# Designing a minibinder against a putative integron gene cassette protein

The binder covers a patch of beta strands and an adjoining loop on its target, a putative integron gene cassette protein from bacteria. The patch mixes nonpolar side chains with small hydroxyl-bearing ones and a few charges.

Target: MPIRSGRVAVCNHFRRLENMYRAAPINRIFEPKLEVTDGAAVLTMDVKPDFFHAANALHGSVYFKALDDAAFFAVNSLVRDSFVLTVSFTTYLLRPVTEGTLRAEGTVTSRSKNLFVAESVLYSGPERQVARGSGTFMRSRVSLESVDSYRTDA

Starting minibinder: MSKEKFKFYVKEALKENGFSERAAQLAAQGALVMPQFYRGIGEDGKLTEEEVKERAEAFIEWALN

The predicted pose of the binder on its target:
């Protein structure tokens, strides 16, 4: 039995978002991995010394990237026609990080036609929460079909 | 003053449309960084309370529709 078209389309959208993320030029530096599901996303990224500030711990910008990307893609999982934009995003940095693998979990908490609210949590170990974030996102004018890495199946 | 009134109107309308208190608060703050909605709020504009409410309603119309 063939899969229902709605379910297949949803799976393709999530995989395309993951491909698009992987192909983003900035991610050659960070080499993150992304898994997108319905209204949620999980991102993992290895901690590398290249990501450190002068005092040899993870730079705050990397916390932001992981948190924002997870929340962003949780939102874009619900938006099939356009690339989304972060409007505002607040981060709370809770603990320094010097090693291991980061895991960011993003979830949409409210949605409407053009405005979305999402939150994310960053872990440095199974239960070690090191940061949190929350923010607002909107539809952009950029069509996802205009983004080569989104159009191209993996 | 007008920023607080704008946020209040946005937050209350979003709550009436299913947003939690926290999500409505975040969305109202986000609206204040979007030029098409905040221009005149708390600055050059000496907007009346009615005009502030109209800006909030424009944001809500855009967000929900």
């Amino acid at each position: 039995m063939p899969i229902r078209s709605g379910r297949v389309a949803v799976c393709n959208h999530f995989r395309r978002l993951e491909n698009m993320y992987r192909a983003a030029p900035i991610n050659r530096i960070f080499e993150p991995k992304l898994e997108v599901t319905d209204g949620a996303a999980v991102l993992t990224m290895d901690v590398k010394p290249d990501f450190f500030h002068a005092a040899n711990a993870l730079h705050g910008s990397v916390y932001f990237k992981a948190l924002d990307d997870a929340a962003f893609f949780a939102v874009n999982s619900l938006v099939r026609d356009s690339f989304v934009l972060t409007v505002s995003f607040t981060t709370y940095l809770l603990r320094p990080v010097t090693e291991g693998t980061l895991r960011a979990e993003g979830t949409v908490t409210s949605r409407s036609k053009n405005l979305f609210v999402a939150e994310s949590v960053l872990y440095s170990g199974p239960e070690r929460q090191v940061a949190r974030g929350s923010g607002t996102f909107m539809r952009s004018r950029v069509s996802l079909e205009s983004v080569d890495s989104y159009r191209t199946d993996a | 003053m007008s920023k607080e009134k704008f946020k209040f109107y946005v937050k209350e309308a979003l709550k009436e449309n299913g947003f939690s208190e926290r999500a409505a608060q975040l969305a109202a703050q986000g609206a204040l960084v979007m030029p098409q909605f905040y221009r005149g709020i708390g600055e050059d504009g000496k907007l009346t309370e009615e005009e502030v409410k109209e800006r909030a309603e424009a944001f809500i119309e855009w967000a929900l529709n």

Every structure and outcome here is predicted by computer; none is measured. Each variant carries one or two swaps in the binder and is compared with the working design, the best so far. Binder residues run from 1 to 65, and any higher number belongs to the target.

## 1. G30A

Predicted binding is stronger. G30, in helix 2, only grazes target V87, S88 and T136, whereas alanine rests against T136. The added methyl probably fills a small gap, and alanine also suits a helix better than glycine. Although binder L26 loses its packing against V117, G30A enters the working design.

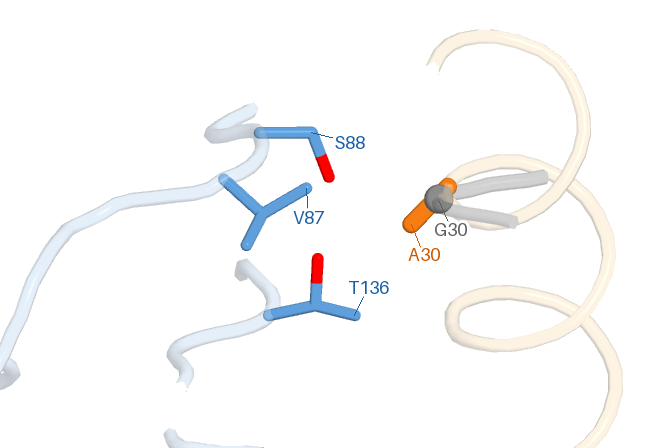
G30A beside target V87, S88 and T136, with the old side chain gray, the new one orange and target residues blue. Dashes in these pictures mark polar contacts in a single prediction; only those that persist from model to model count as bonds in the text.

## 2. L26A and A63E

This variant is far less likely to bind, by the model, which cannot place it confidently. L26 makes only light contacts, while A63 in helix 3 lies against target L115 and hydrogen-bonds through its backbone to S112, K113 and N114. Glutamate may fit poorly there, but either swap could be responsible. Both are dropped.

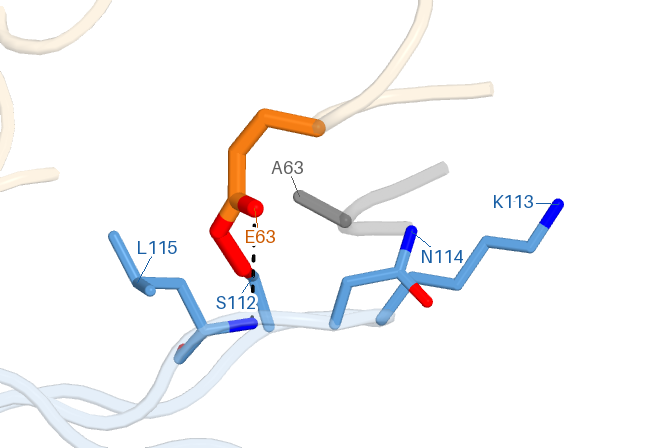
A63E with target S112, K113, N114 and L115.

## 3. R22Y

Predicted binding is about the same. In helix 2, R22 forms a salt bridge with target E119 but also sits near the positive R132. Tyrosine gives up both the attraction and the repulsion and hydrogen-bonds to S134, apparently an even trade. R22 stays.

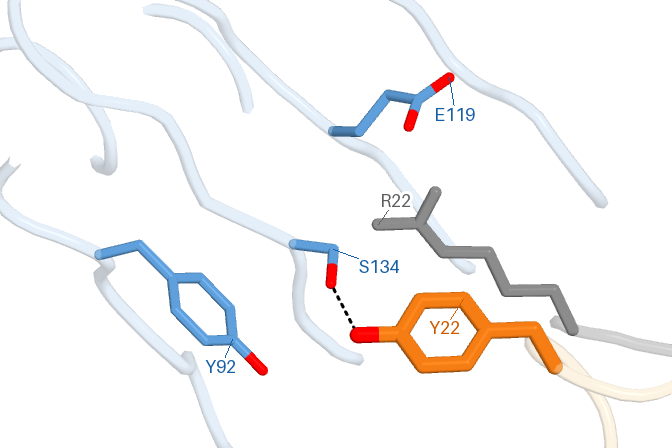
R22Y with target Y92, E119 and S134.

## 4. N65D

The model rates this variant less likely to bind. The binder's last residue brushes target K113 and N114 as asparagine, and only K113 as aspartate, forming no salt bridge. Binder F19 also loses contact with S112 and V117, suggesting a shift in the fit. The swap is discarded.

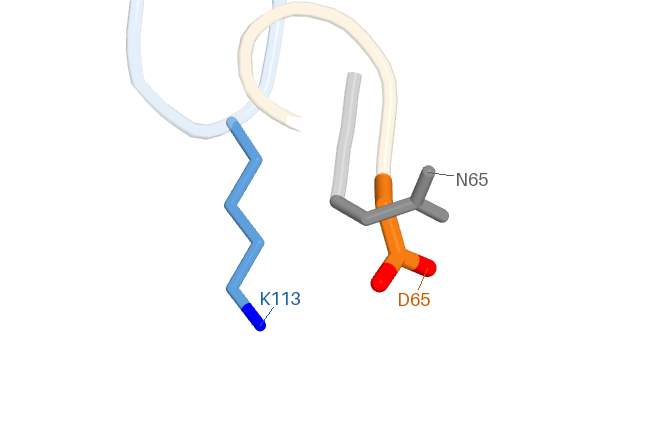
N65D near target K113.

## 5. A30V and L64N

Together, these swaps strengthen predicted binding. Where alanine meets only target T136, the branched valine also reaches V87 and L115, though binder M34 loses its contact with V87. Residue 64 skims S112 and K113 before and after. Fuller nonpolar packing at 30 is the likely explanation, but neither swap is tested alone. Both are kept.

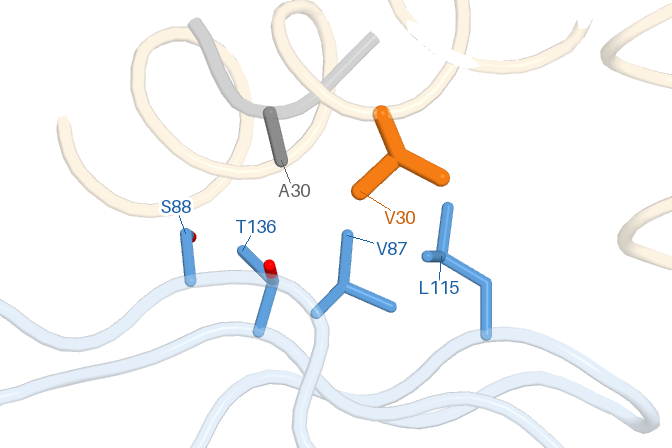
A30V among target V87, S88, L115 and T136.

## 6. A23Q and N65E

Predicted binding is much weaker. In helix 2, glutamine retains alanine's contact with target V117 and adds hydrogen bonds to T109 and S110, while E65 gains a backbone hydrogen bond to K113. Binder W62, however, comes away from L115. The new bonds may come at the cost of nonpolar packing, and neither swap is retained.

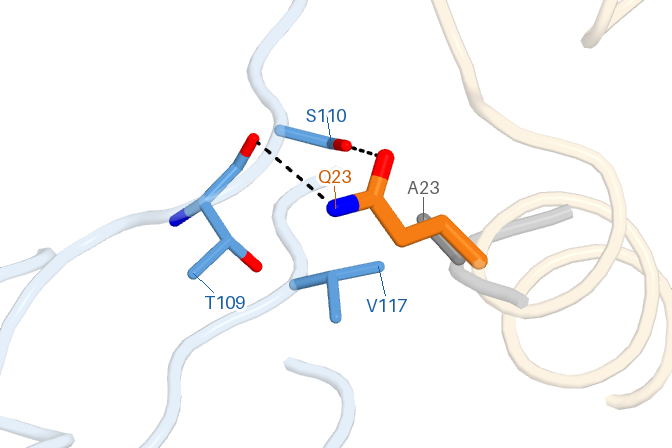
A23Q with target T109, S110 and V117.

## 7. F37H

By the model, this variant is much less likely to bind. Neither side chain at this loop position makes lasting contact with the target, so the contacts do not explain the result. Phenylalanine may support the binder's own fold, and it stays.

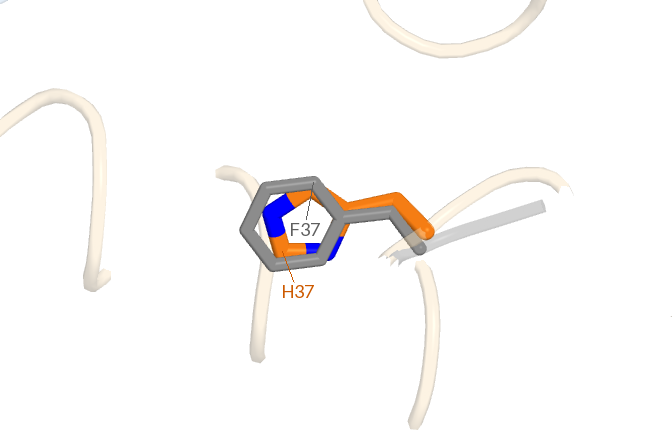
F37H, with no target residue close enough to be drawn.

## 8. V33A

Here predicted binding weakens. V33, in helix 2, lightly touches target V87, and the shorter alanine has no consistent contact. Valine may help cover the edge of the nonpolar patch or brace the binder itself. The working design keeps it.

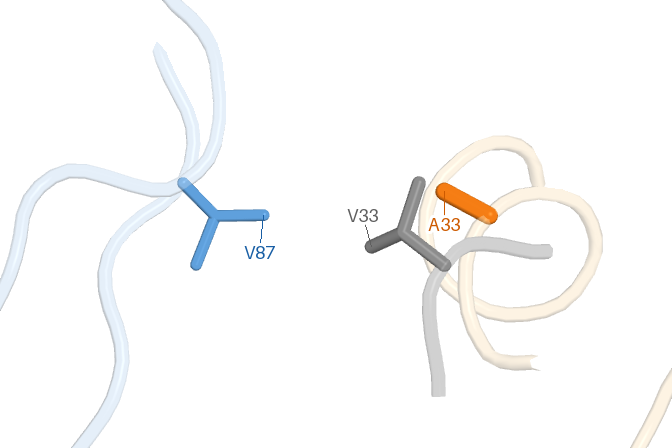
V33A near target V87.

## 9. V30N and F59H

The pair is far less likely to bind, by the model, and has no reliable placement on the target. V30 nestles among target V87, L115 and T136, and F59 in helix 3 also leans on L115. Both replacements are more polar and probably costly to bury here, though their effects cannot be separated. Both are rejected.

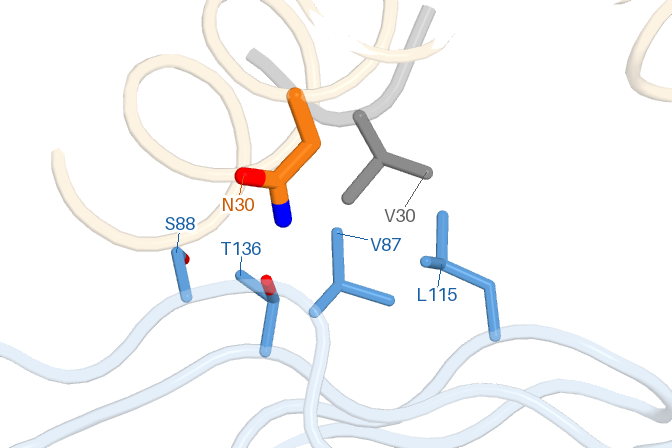
V30N laid onto the earlier design's pose, with target V87, S88, L115 and T136.

## 10. F19Y and W62T

Predicted binding falls sharply, and no dependable bound arrangement emerges. F19, in a binder loop, spans target S110, R111, S112, L115 and V117. W62, in helix 3, covers N114, L115 and M138. Tyrosine adds just a hydroxyl, whereas threonine removes a large ring system, making W62T the likelier cause. Neither is carried forward.

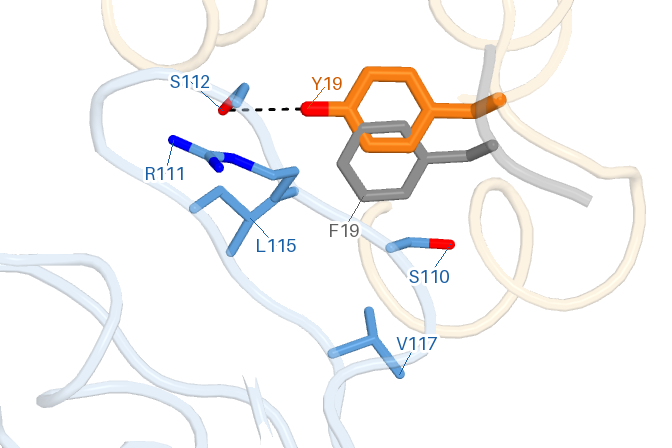
F19Y with target S110, R111, S112, L115 and V117.

## 11. R22K and A23D

This variant is far more likely to bind, by the model. By now R22 only brushes target S134, and lysine restores the salt bridge to E119. Aspartate keeps alanine's contact with V117 and hydrogen-bonds to T109 and S110, including the S110 backbone. Binder L26 also settles against S134, G135 and T136.

A short carboxylate suits those hydroxyls, and K22 may offset the repulsion between D23 and E119. The credit belongs to the pair, which joins the working design.

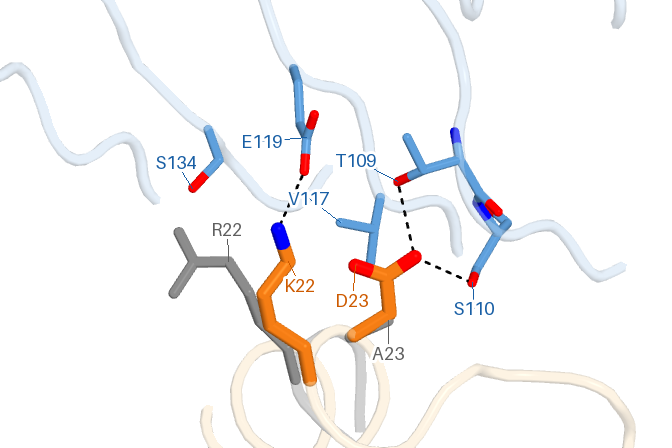
R22K and A23D with target T109, S110, V117, E119 and S134.

## 12. F19Y and D23T

Predicted binding becomes much weaker. Threonine touches target T109, S110 and V117 but makes none of aspartate's hydrogen bonds. Y19 retains only S110 from phenylalanine's broad footprint, and binder L26 lifts off S134, G135 and T136. Losing the polar anchor may loosen this whole region. Both swaps are set aside.

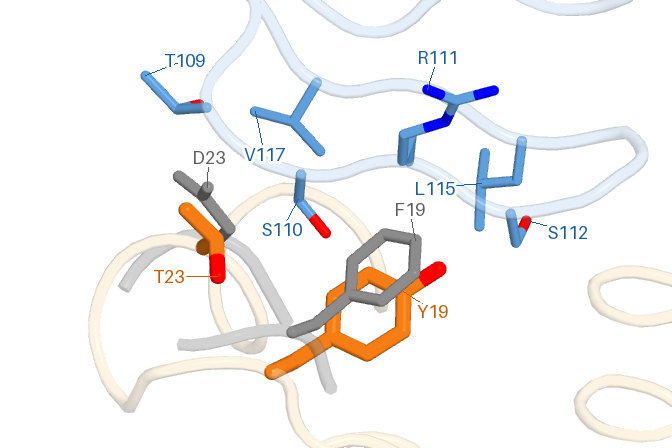
F19Y and D23T with target T109, S110, R111, S112, L115 and V117.

## 13. L14F and K22L

The model makes this pair less likely to bind. In helix 1, phenylalanine presses on target L115, which L14 only grazes, but binder F19 loses L115 and S112. L22 cannot form the salt bridge to E119, and binder L26 loses S134. Crowding, the missing charge or both could be responsible, and neither swap stays.

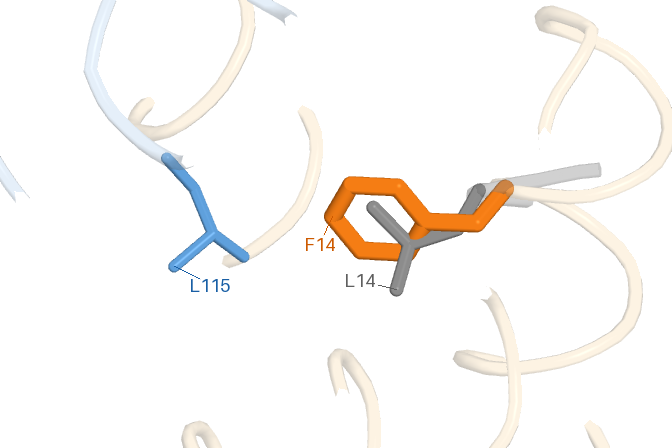
L14F beside target L115.

## 14. A27L and N65S

Predicted binding drops steeply. A27, in helix 2, touches target L115, and leucine extends to V117 and T136 as well. S65 adds hydrogen bonds to K113 and N114. Yet binder F19 loses S112, L115 and V117, suggesting that leucine competes for its space, though N65S may contribute. Both are dropped.

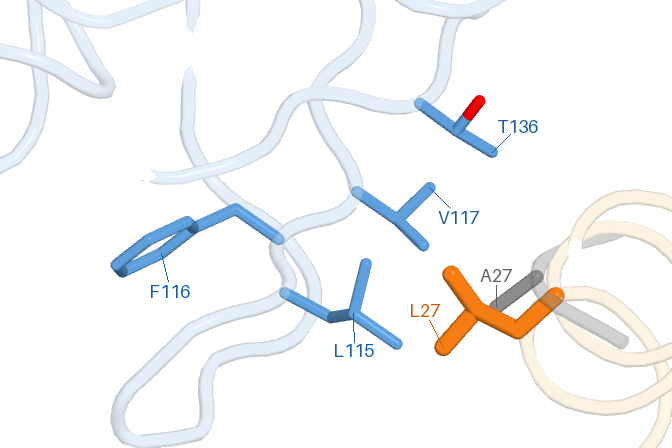
A27L among target L115, F116, V117 and T136.

## 15. L26K

There is little change in predicted binding. Lysine lies along target S134, G135 and T136, as leucine does, and adds a hydrogen bond to T90. Its long carbon chain can apparently stand in for leucine. With no clear gain, L26 remains.

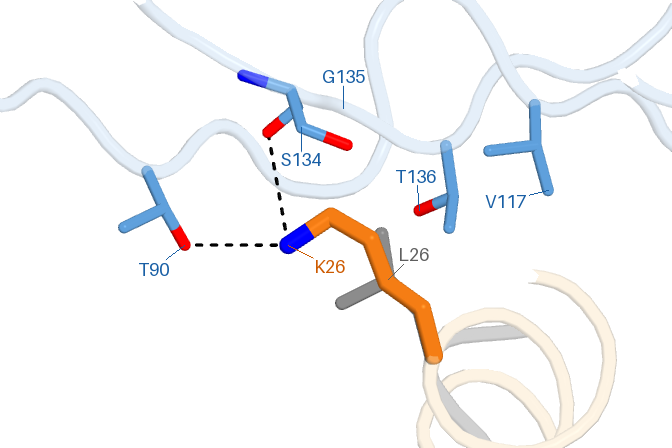
L26K with target T90, V117, S134, G135 and T136.

## 16. F19Y

By the model, this variant is about as likely to bind as the working design. Tyrosine keeps contact with target S110, R111 and V117, and exchanges packing against S112 and L115 for hydrogen bonds to S112 and the L115 backbone. Binder A63 loses its bond to S112, and F19 is retained.

This neutral result points to D23T as the main liability in variant 12 and, less directly, to W62T in variant 10.

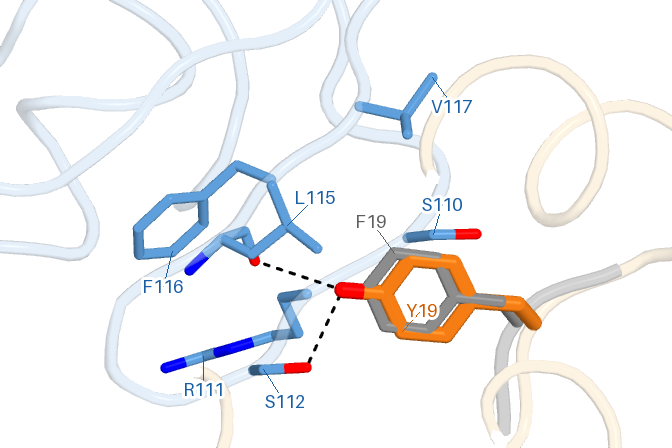
F19Y with target S110, R111, S112, L115, F116 and V117.

## 17. F19N and N65D

Predicted binding is far weaker. Asparagine replaces the ring's broad packing with a hydrogen bond to target S110. Binder D23 loses a bond to that serine, and binder L26 loses S134 and G135, while D65 gains a backbone bond to K113. The missing ring probably matters, but N65D was already unfavorable alone. Neither is kept.

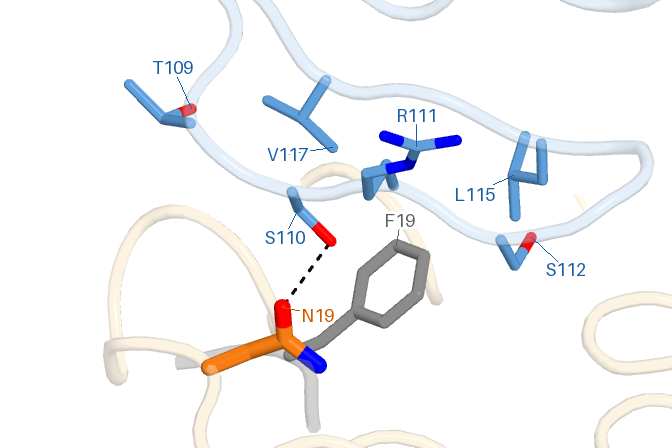
F19N with target T109, S110, R111, S112, L115 and V117.

## What this target wants from a binder

The best design is variant 11, carrying R22K, A23D, G30V and L64N relative to the start. Its predicted binding is far stronger than the starting binder's, and its interface is modelled with confidence.

Final minibinder: MSKEKFKFYVKEALKENGFSEKDAQLAAQVALVMPQFYRGIGEDGKLTEEEVKERAEAFIEWANN

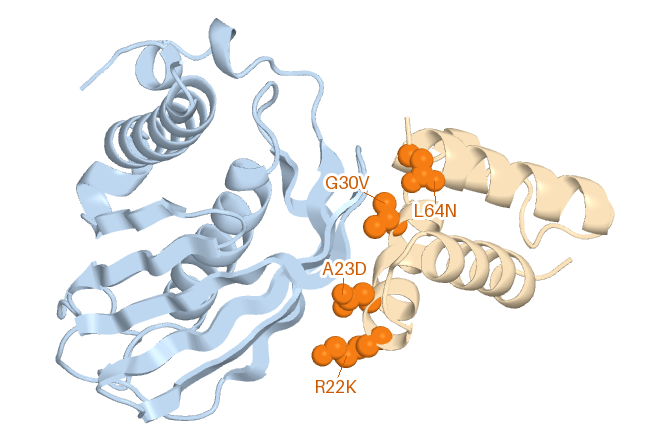
The whole final complex, with the target pale blue, the binder pale orange and side chains that differ from the start as orange spheres.

The predictions favor a close nonpolar fit around target L115, supplied by binder F19, A27, V30, F59, W62 and A63. Position 19 suits an aromatic ring, either phenylalanine or tyrosine, and position 30 a compact nonpolar side chain reaching V87 and T136. Paired swaps tentatively support keeping large aromatics at 59 and 62, and small residues at 27 and at 63, whose backbone bonds to the target loop.

Beside this core, the model favors aspartate at 23 for target T109 and S110, together with lysine at 22 for E119. Position 26 accepts leucine or lysine along S134 to T136.

The predictions argue against polar replacements at 30 and 59 together, added bulk that displaces F19, and an acidic residue at 65. They also favor retaining V33 and F37, despite their minimal contact with the target. Extra hydrogen bonds or packing offer no assured gain when established contacts are lost elsewhere.